The target was a bacterial DUF190 domain-containing protein.

Target sequence: MGQPARKLLRIYTDEAAYIGDRKVFEYVASLARDRKMAGLTVLEALIGFGASSHIHRRHVLESDRAVVIEIVDFEDALRAFVASLEDVPDIGLITLEAVEVIGGKASKTLESSSQ

Starting binder: DEDNEDVEGYEEEAIIYVFRSPDETHADSIAYGRAFKRANGFERIRIARIEIQDLVYTRFRLYRRPQ

The two are predicted to dock like this:
Amino acid sequence: MGQPARKLLRIYTDEAAYIGDRKVFEYVASLARDRKMAGLTVLEALIGFGASSHIHRRHVLESDRAVVIEIVDFEDALRAFVASLEDVPDIGLITLEAVEVIGGKASKTLESSSQ
Amino acid sequence: DEDNEDVEGYEEEAIIYVFRSPDETHADSIAYGRAFKRANGFERIRIARIEIQDLVYTRFRLYRRPQ
Repeated sequence: MGQPARKLLRIYTDEAAYIGDRKVFEYVASLARDRKMAGLTVLEALIGFGASSHIHRRHVLESDRAVVIEIVDFEDALRAFVASLEDVPDIGLITLEAVEVIGGKASKTLESSSQ
Repeated sequence: DEDNEDVEGYEEEAIIYVFRSPDETHADSIAYGRAFKRANGFERIRIARIEIQDLVYTRFRLYRRPQ
């Protein structure tokens, strides 16, 4: 039985953004966990945050205080997750891109009919 | 996970935060952080488990020798 395509979701926000007393990226991570999304990584490069001597460019944002939240999951789940972020402050660019998943968690035990 | 390396003389250049799904182990997070270090040419890594409110995650601080 085939599975929906897996995609890479990237959510761009500010490391210093807050919702109440939580950082936005931590709040987004807790939502992802509550929705049983496949794991989540947040990347923050310190090179552009007031330190000037070493620029180590990544595929992610290079702006001051930028963080990128990355989730790899089924496209349907990612789009539903993005919809749940409507009320979260300071969410910037959100992108979805094709990715080849060659290792890690397989979809053999996931049931797409439950949330 | 015990890989809190000596960073004296190194500069912190990146921080990554890894949040596990329920099916992933601590070792999966560590493996990701070590792969990230290697792929991006960082020379030292410090690892911390962070617990805040209802969330637990792994923070990796990544270091390189200054020029």

All structures and binding changes described here were computational predictions, not measurements.

## Round 1: Phe19

Isoleucine went in place of Phe19, in the binder's first strand. The starting design, the initial reference, had no reliable placement on the target, so its contacts were unknown. With isoleucine in the sequence, predicted affinity was lower. The variant could not be placed either, leaving the decline unexplained.

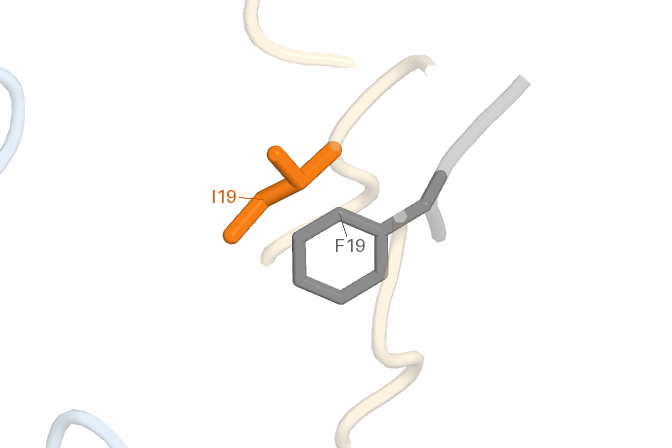
Isoleucine (orange) in place of Phe19 (gray), with the old binder laid onto the new pose; target residues, otherwise blue, are too distant to draw. These views use one predicted model apiece and draw its polar contacts as dashes; a bond that most other predictions lack is treated as absent in the text.

## Round 2: Leu55

Lysine went in place of Leu55, a third-strand binder residue with undefined contacts. Relative to the reference, modelled binding deteriorated. The pose remained too uncertain to suggest why, and leucine stayed.

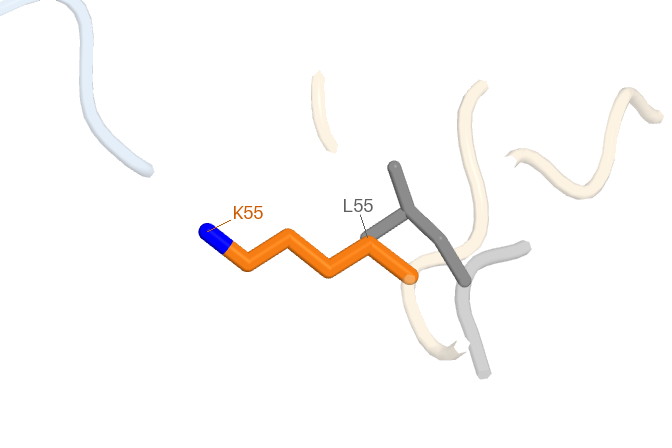
Lysine in place of Leu55, with the old binder laid onto the new pose and no target residue near enough to draw.

## Round 3: Leu55

Methionine in place of the same leucine had a roughly neutral influence on predicted binding and was not kept. No dependable pose emerged, but the position seemed to accept a long nonpolar side chain better than a charged one.

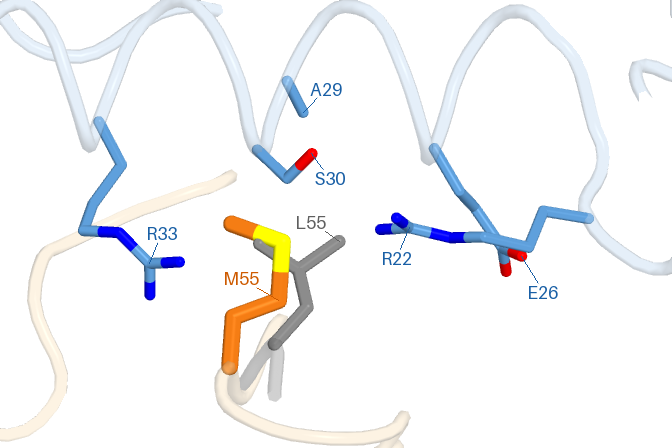
Methionine in place of Leu55, with target Arg22, Glu26, Ser30 and Arg33.

## Round 4: Ile15

Threonine went in place of Ile15, in the binder's first strand, where contacts were still unresolved. Once it was in, computed affinity was about unchanged. Placement stayed doubtful, and the reference stood.

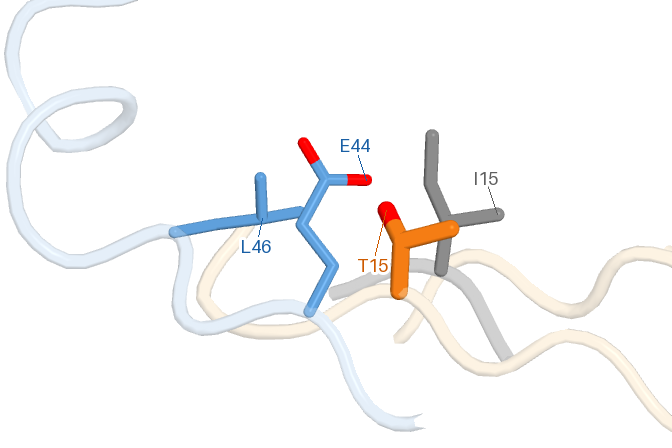
Threonine in place of Ile15, with target Glu44 and Leu46.

## Round 5: Ser21

Glycine went in place of Ser21, a binder loop residue just past the first strand, with no assignable partners. Against the reference, predicted binding improved, and this variant became the new reference. Gly21 lay lightly against target Met37, Ala38 and Gly39. Lacking a side chain, it may have let the binder turn more easily beside that target loop.

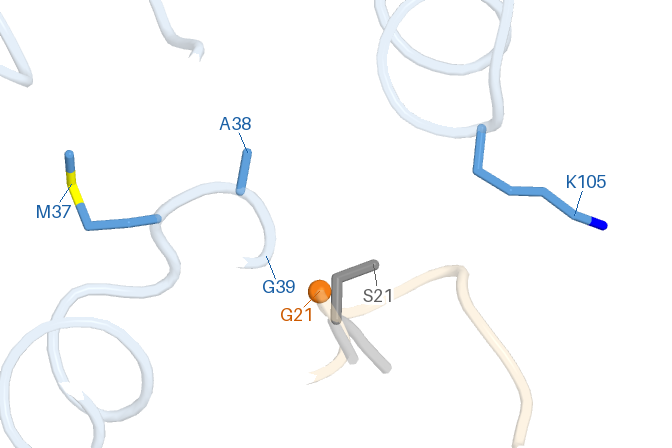
Glycine in place of Ser21, with target Met37, Ala38, Gly39 and Lys105.

## Round 6: Ile16

The binder's first strand received leucine in place of Ile16, which had rested against target Leu43. The substitution strongly favored modelled binding and was carried forward.

Leu16 only grazed target Thr41, Val42 and Leu43. Elsewhere, binder Pro22 gained contact with target Lys36 and binder Phe36 with target Leu43, while binder Glu13 lost a backbone hydrogen bond to target Ile47. Leucine branches farther from the backbone than isoleucine, which perhaps let the wider interface settle.

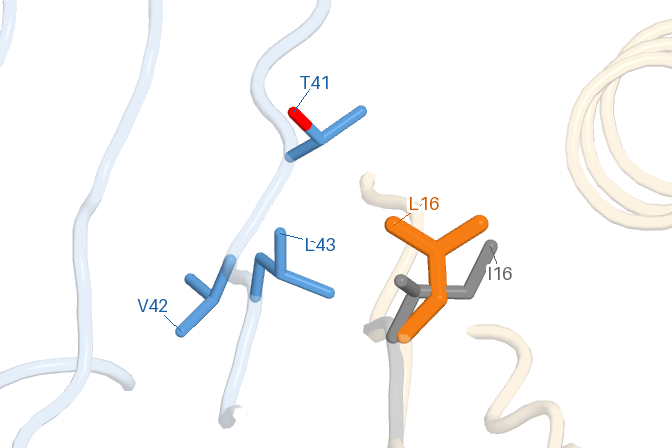
Leucine in place of Ile16, with target Thr41, Val42 and Leu43.

## Round 7: Phe19

Leucine went in place of binder Phe19, whose ring lay against target Phe25, Ala29, Leu40 and Val42 while its backbone hydrogen-bonded to Leu40. With leucine present, predicted affinity was far lower, and phenylalanine stayed.

Leu19 kept the backbone bond and met target Ala29, Arg33 and Leu40, but lost Phe25 and Val42. New contacts from binder Val18 to target Thr41 and binder Asp23 to target Thr109 did not compensate. This hydrophobic patch probably needed the ring's reach, consistent with the earlier isoleucine result.

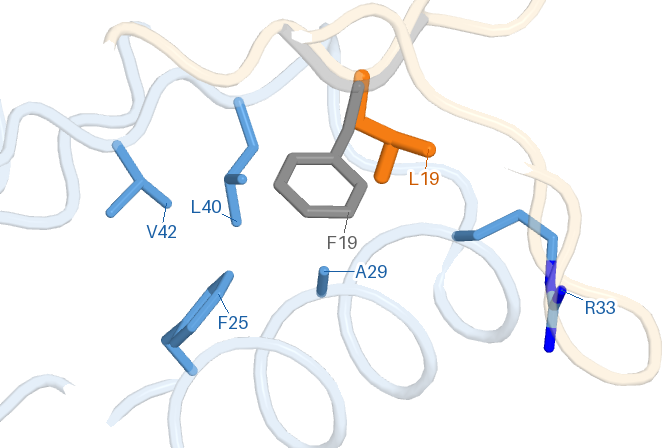
Leucine in place of Phe19, with target Phe25, Ala29, Arg33, Leu40 and Val42.

## Round 8: Leu16

Valine went in place of binder Leu16, which had skimmed target Thr41, Val42 and Leu43. Compared with the reference, computed binding deteriorated sharply, so leucine remained. Val16 pressed on target Leu43, as isoleucine had, and binder Pro22 lost target Lys36. Both β-branched residues thus trailed leucine, suggesting that shape mattered more than direct contact here.

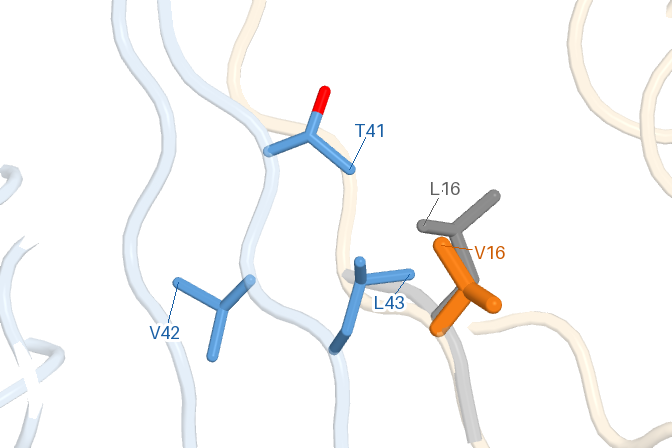
Valine in place of Leu16, with target Thr41, Val42 and Leu43.

## Round 9: Leu55

Alanine went in place of binder Leu55, which now leaned on Glu26 in a target helix. The substitution strongly disfavored predicted binding and was dropped. Ala55 only brushed target Arg33. Binder Asp54 lost its salt bridge to that arginine, and binder Tyr57 and Pro22 lost their packing against target Glu26 and Lys36, respectively. Nonpolar bulk likely supported these contacts, which would fit the earlier tolerance of methionine but not lysine.

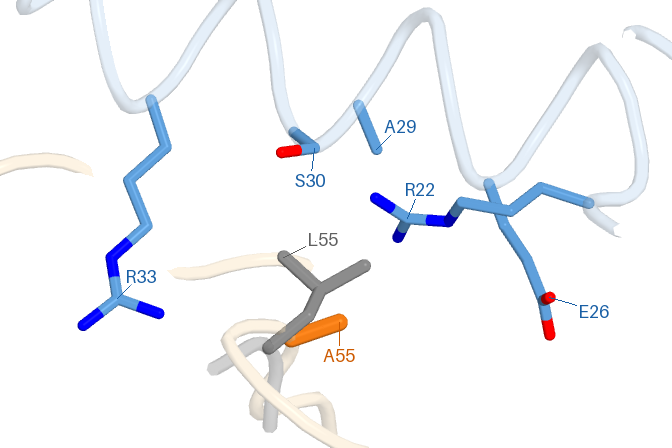
Alanine in place of Leu55, with target Arg22, Glu26, Ser30 and Arg33.

## Round 10: Gln53

Isoleucine went in place of Gln53, a binder loop residue hydrogen-bonded to target Arg22. Once it was in the sequence, expected affinity was much lower, and the reference stood. The variant could no longer be placed reliably. A β-branched hydrophobic residue may have strained the turn between the binder's second and third strands.

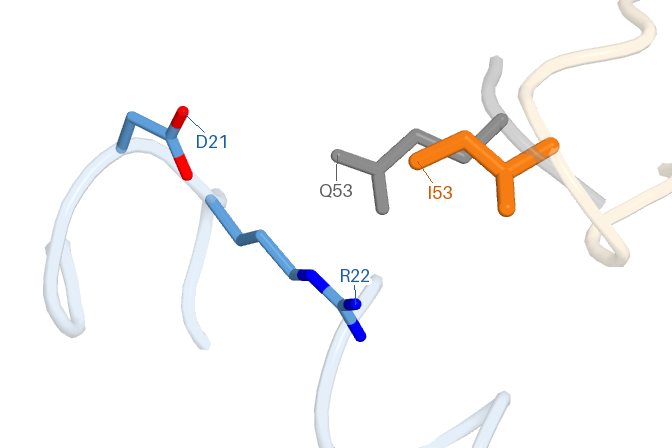
Isoleucine in place of Gln53, with the variant laid onto the earlier pose beside target Asp21 and Arg22.

## Round 11: Gln53

Glycine went in place of the same glutamine, the partner of target Arg22. Relative to the reference, modelled binding held about level, and glutamine was retained. Gly53 made no lasting target contact. The hydrogen bond therefore seemed dispensable, pointing to loop geometry as the likelier problem with isoleucine.

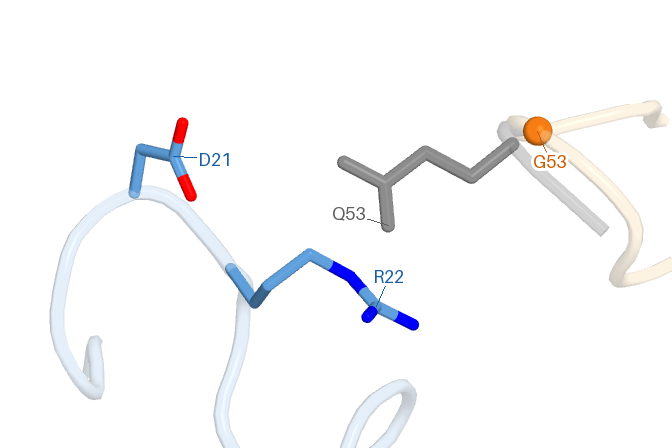
Glycine in place of Gln53, with target Asp21 and Arg22.

## Round 12: Ile52

The binder's second strand received serine in place of Ile52, which had sat against target Glu26. The substitution favored predicted binding and joined the reference. Ser52 hydrogen-bonded to target Glu26 and made a backbone hydrogen bond with target Arg22. A small hydroxyl-bearing side chain plausibly suited this charged surface better than a hydrocarbon did.

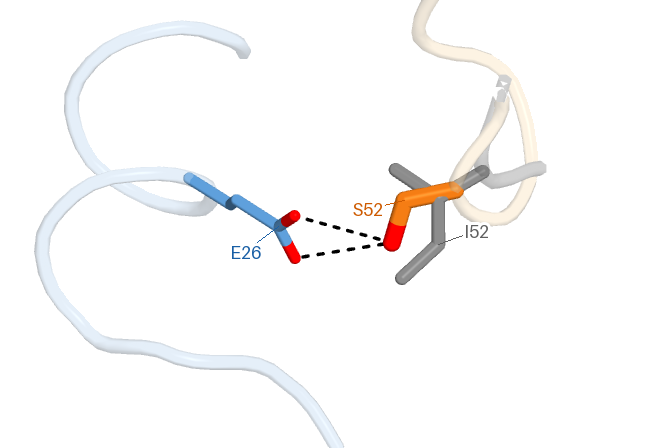
Serine in place of Ile52, with target Glu26.

## Round 13: Val18

Glycine went in place of Val18, a first-strand binder residue in slight contact with target Leu40 and Thr41. With glycine there, computed affinity was far lower, so valine stayed. Gly18 just reached target Leu40; binder Leu16 gained packing against target Leu43, while binder Ile15 lost its packing against target Glu44. Glycine's flexibility may have loosened the strand that paired with the target.

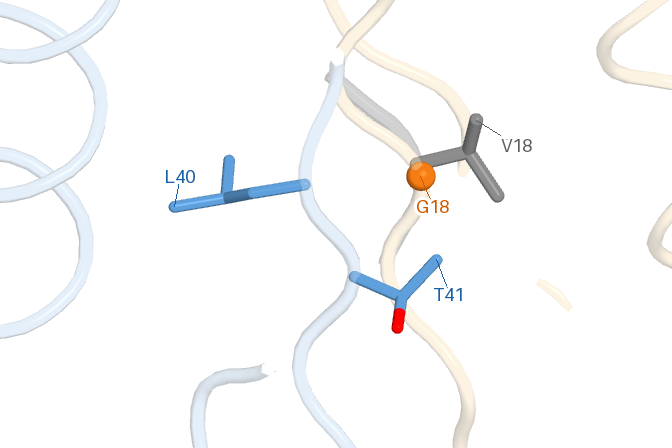
Glycine in place of Val18, with target Leu40 and Thr41.

## Round 14: Ala14

Arginine went in place of Ala14, in the same binder strand, where alanine had lightly contacted target Leu43, Glu44 and Leu46. Against the reference, predicted binding deteriorated greatly, and alanine was kept.

Arg14 grazed target Glu44 and Leu46, and binder Glu13 lost its backbone hydrogen bond to that leucine. Binder Leu16 gained packing against target Leu43, and binder Tyr17 a hydrogen bond to target Glu44. The long, charged side chain possibly disturbed the end of the strand pairing, outweighing those gains.

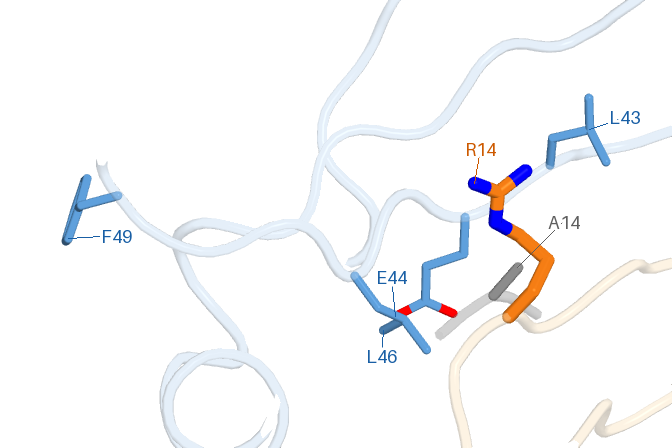
Arginine in place of Ala14, with target Leu43, Glu44, Leu46 and Phe49.

## Round 15: Asp28

The binder's helix received asparagine in place of Asp28, which had formed a salt bridge with target Lys105. The substitution heavily disfavored modelled binding and was discarded. Asn28 found no steady partner on the target. Since the two side chains are similar in size, the lost charge was the likely cause.

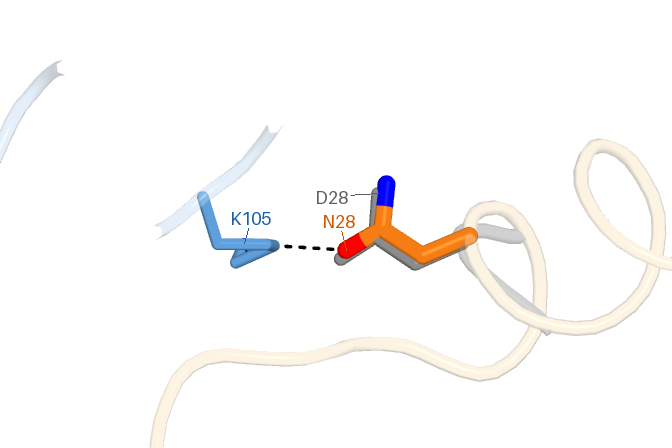
Asparagine in place of Asp28, with target Lys105.

## Round 16: Tyr17

Tryptophan went in place of Tyr17, a first-strand binder residue that lay against target Phe25 and Val42 and paired with the backbone of Val42. Once it was in, predicted affinity was essentially unchanged, and tyrosine stayed. Trp17 kept those interactions and also reached target Glu15 and Glu44. Binder Glu13 gained contact with target Gly48, but binder Ile15 lost its packing against target Glu44, so gains and losses may have cancelled.

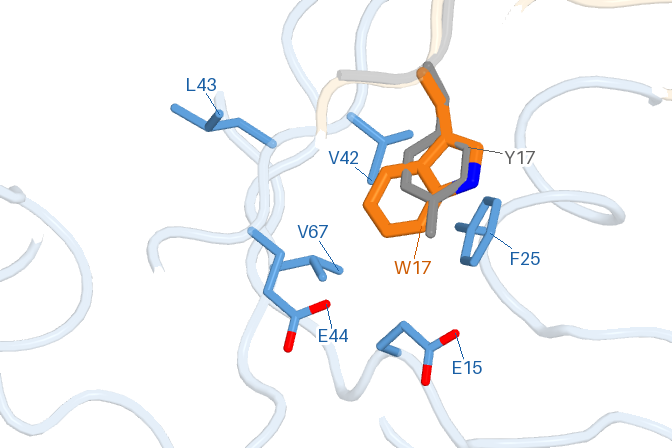
Tryptophan in place of Tyr17, with target Glu15, Phe25, Val42 and Glu44.

## Round 17: Asp23

Glycine went in place of Asp23, a binder loop residue in marginal contact with target Lys105. Relative to the reference, computed binding stayed about the same, and the substitution was not adopted. Gly23 had no persistent target contact, suggesting that this aspartate contributed little.

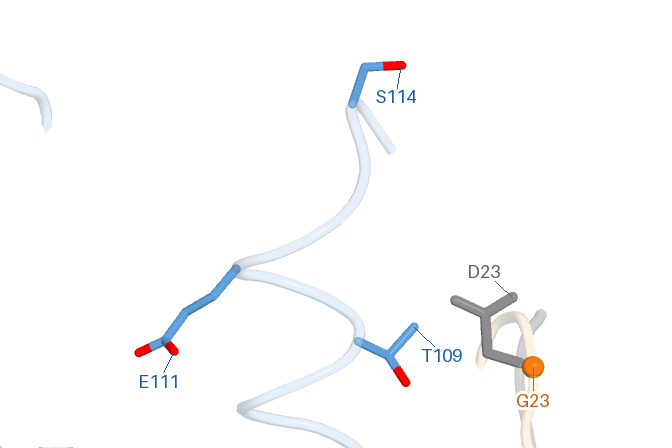
Glycine in place of Asp23, with target Thr109, Glu111 and Ser114.

## Overall best design

The best design carried leucine in place of Ile16, glycine in place of Ser21 and serine in place of Ile52. It was predicted to bind far better than the start, with a confidently modelled interface.

Final binder: DEDNEDVEGYEEEAILYVFRGPDETHADSIAYGRAFKRANGFERIRIARIESQDLVYTRFRLYRRPQ

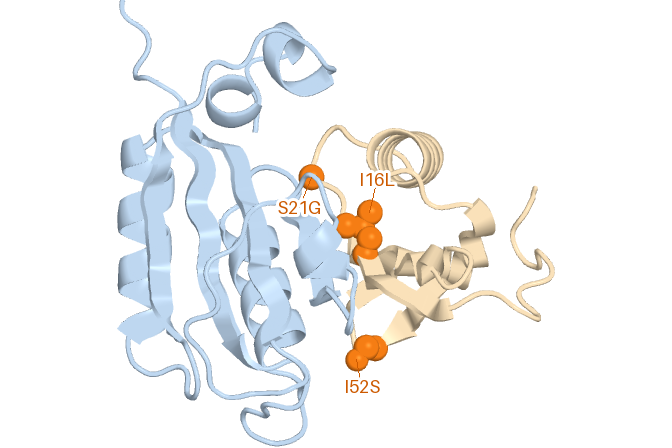
The final complex, with the target pale blue, the binder pale orange and side chains that differ from the start as orange spheres.

## What the predictions favored

The predictions favored a binder strand paired edge to edge with the target, the backbones of binder Glu13, Ile15, Tyr17 and Phe19 bonding to target Leu46, Glu44, Val42 and Leu40, respectively. Facing the hydrophobic patch around target Phe25, they preferred phenylalanine at binder position 19 and accepted tyrosine or tryptophan at 17. Nearby, they favored a small alanine at 14, leucine at 16, a strand-forming valine at 18 and glycine at 21.

Charged target surfaces were matched by polar partners: binder Asp28 for target Lys105, binder Ser52 and Tyr57 for target Glu26, and binder Asp54 for target Arg22 and Arg33, although positions 54 and 57 were never varied. Among these, binder position 55 did best with a sizeable nonpolar side chain.

In the binder, the predictions argued against β-branching at 16 or 53, aliphatic replacements at 19, glycine at 18, arginine at 14, alanine or lysine at 55, and loss of the negative charge at 28.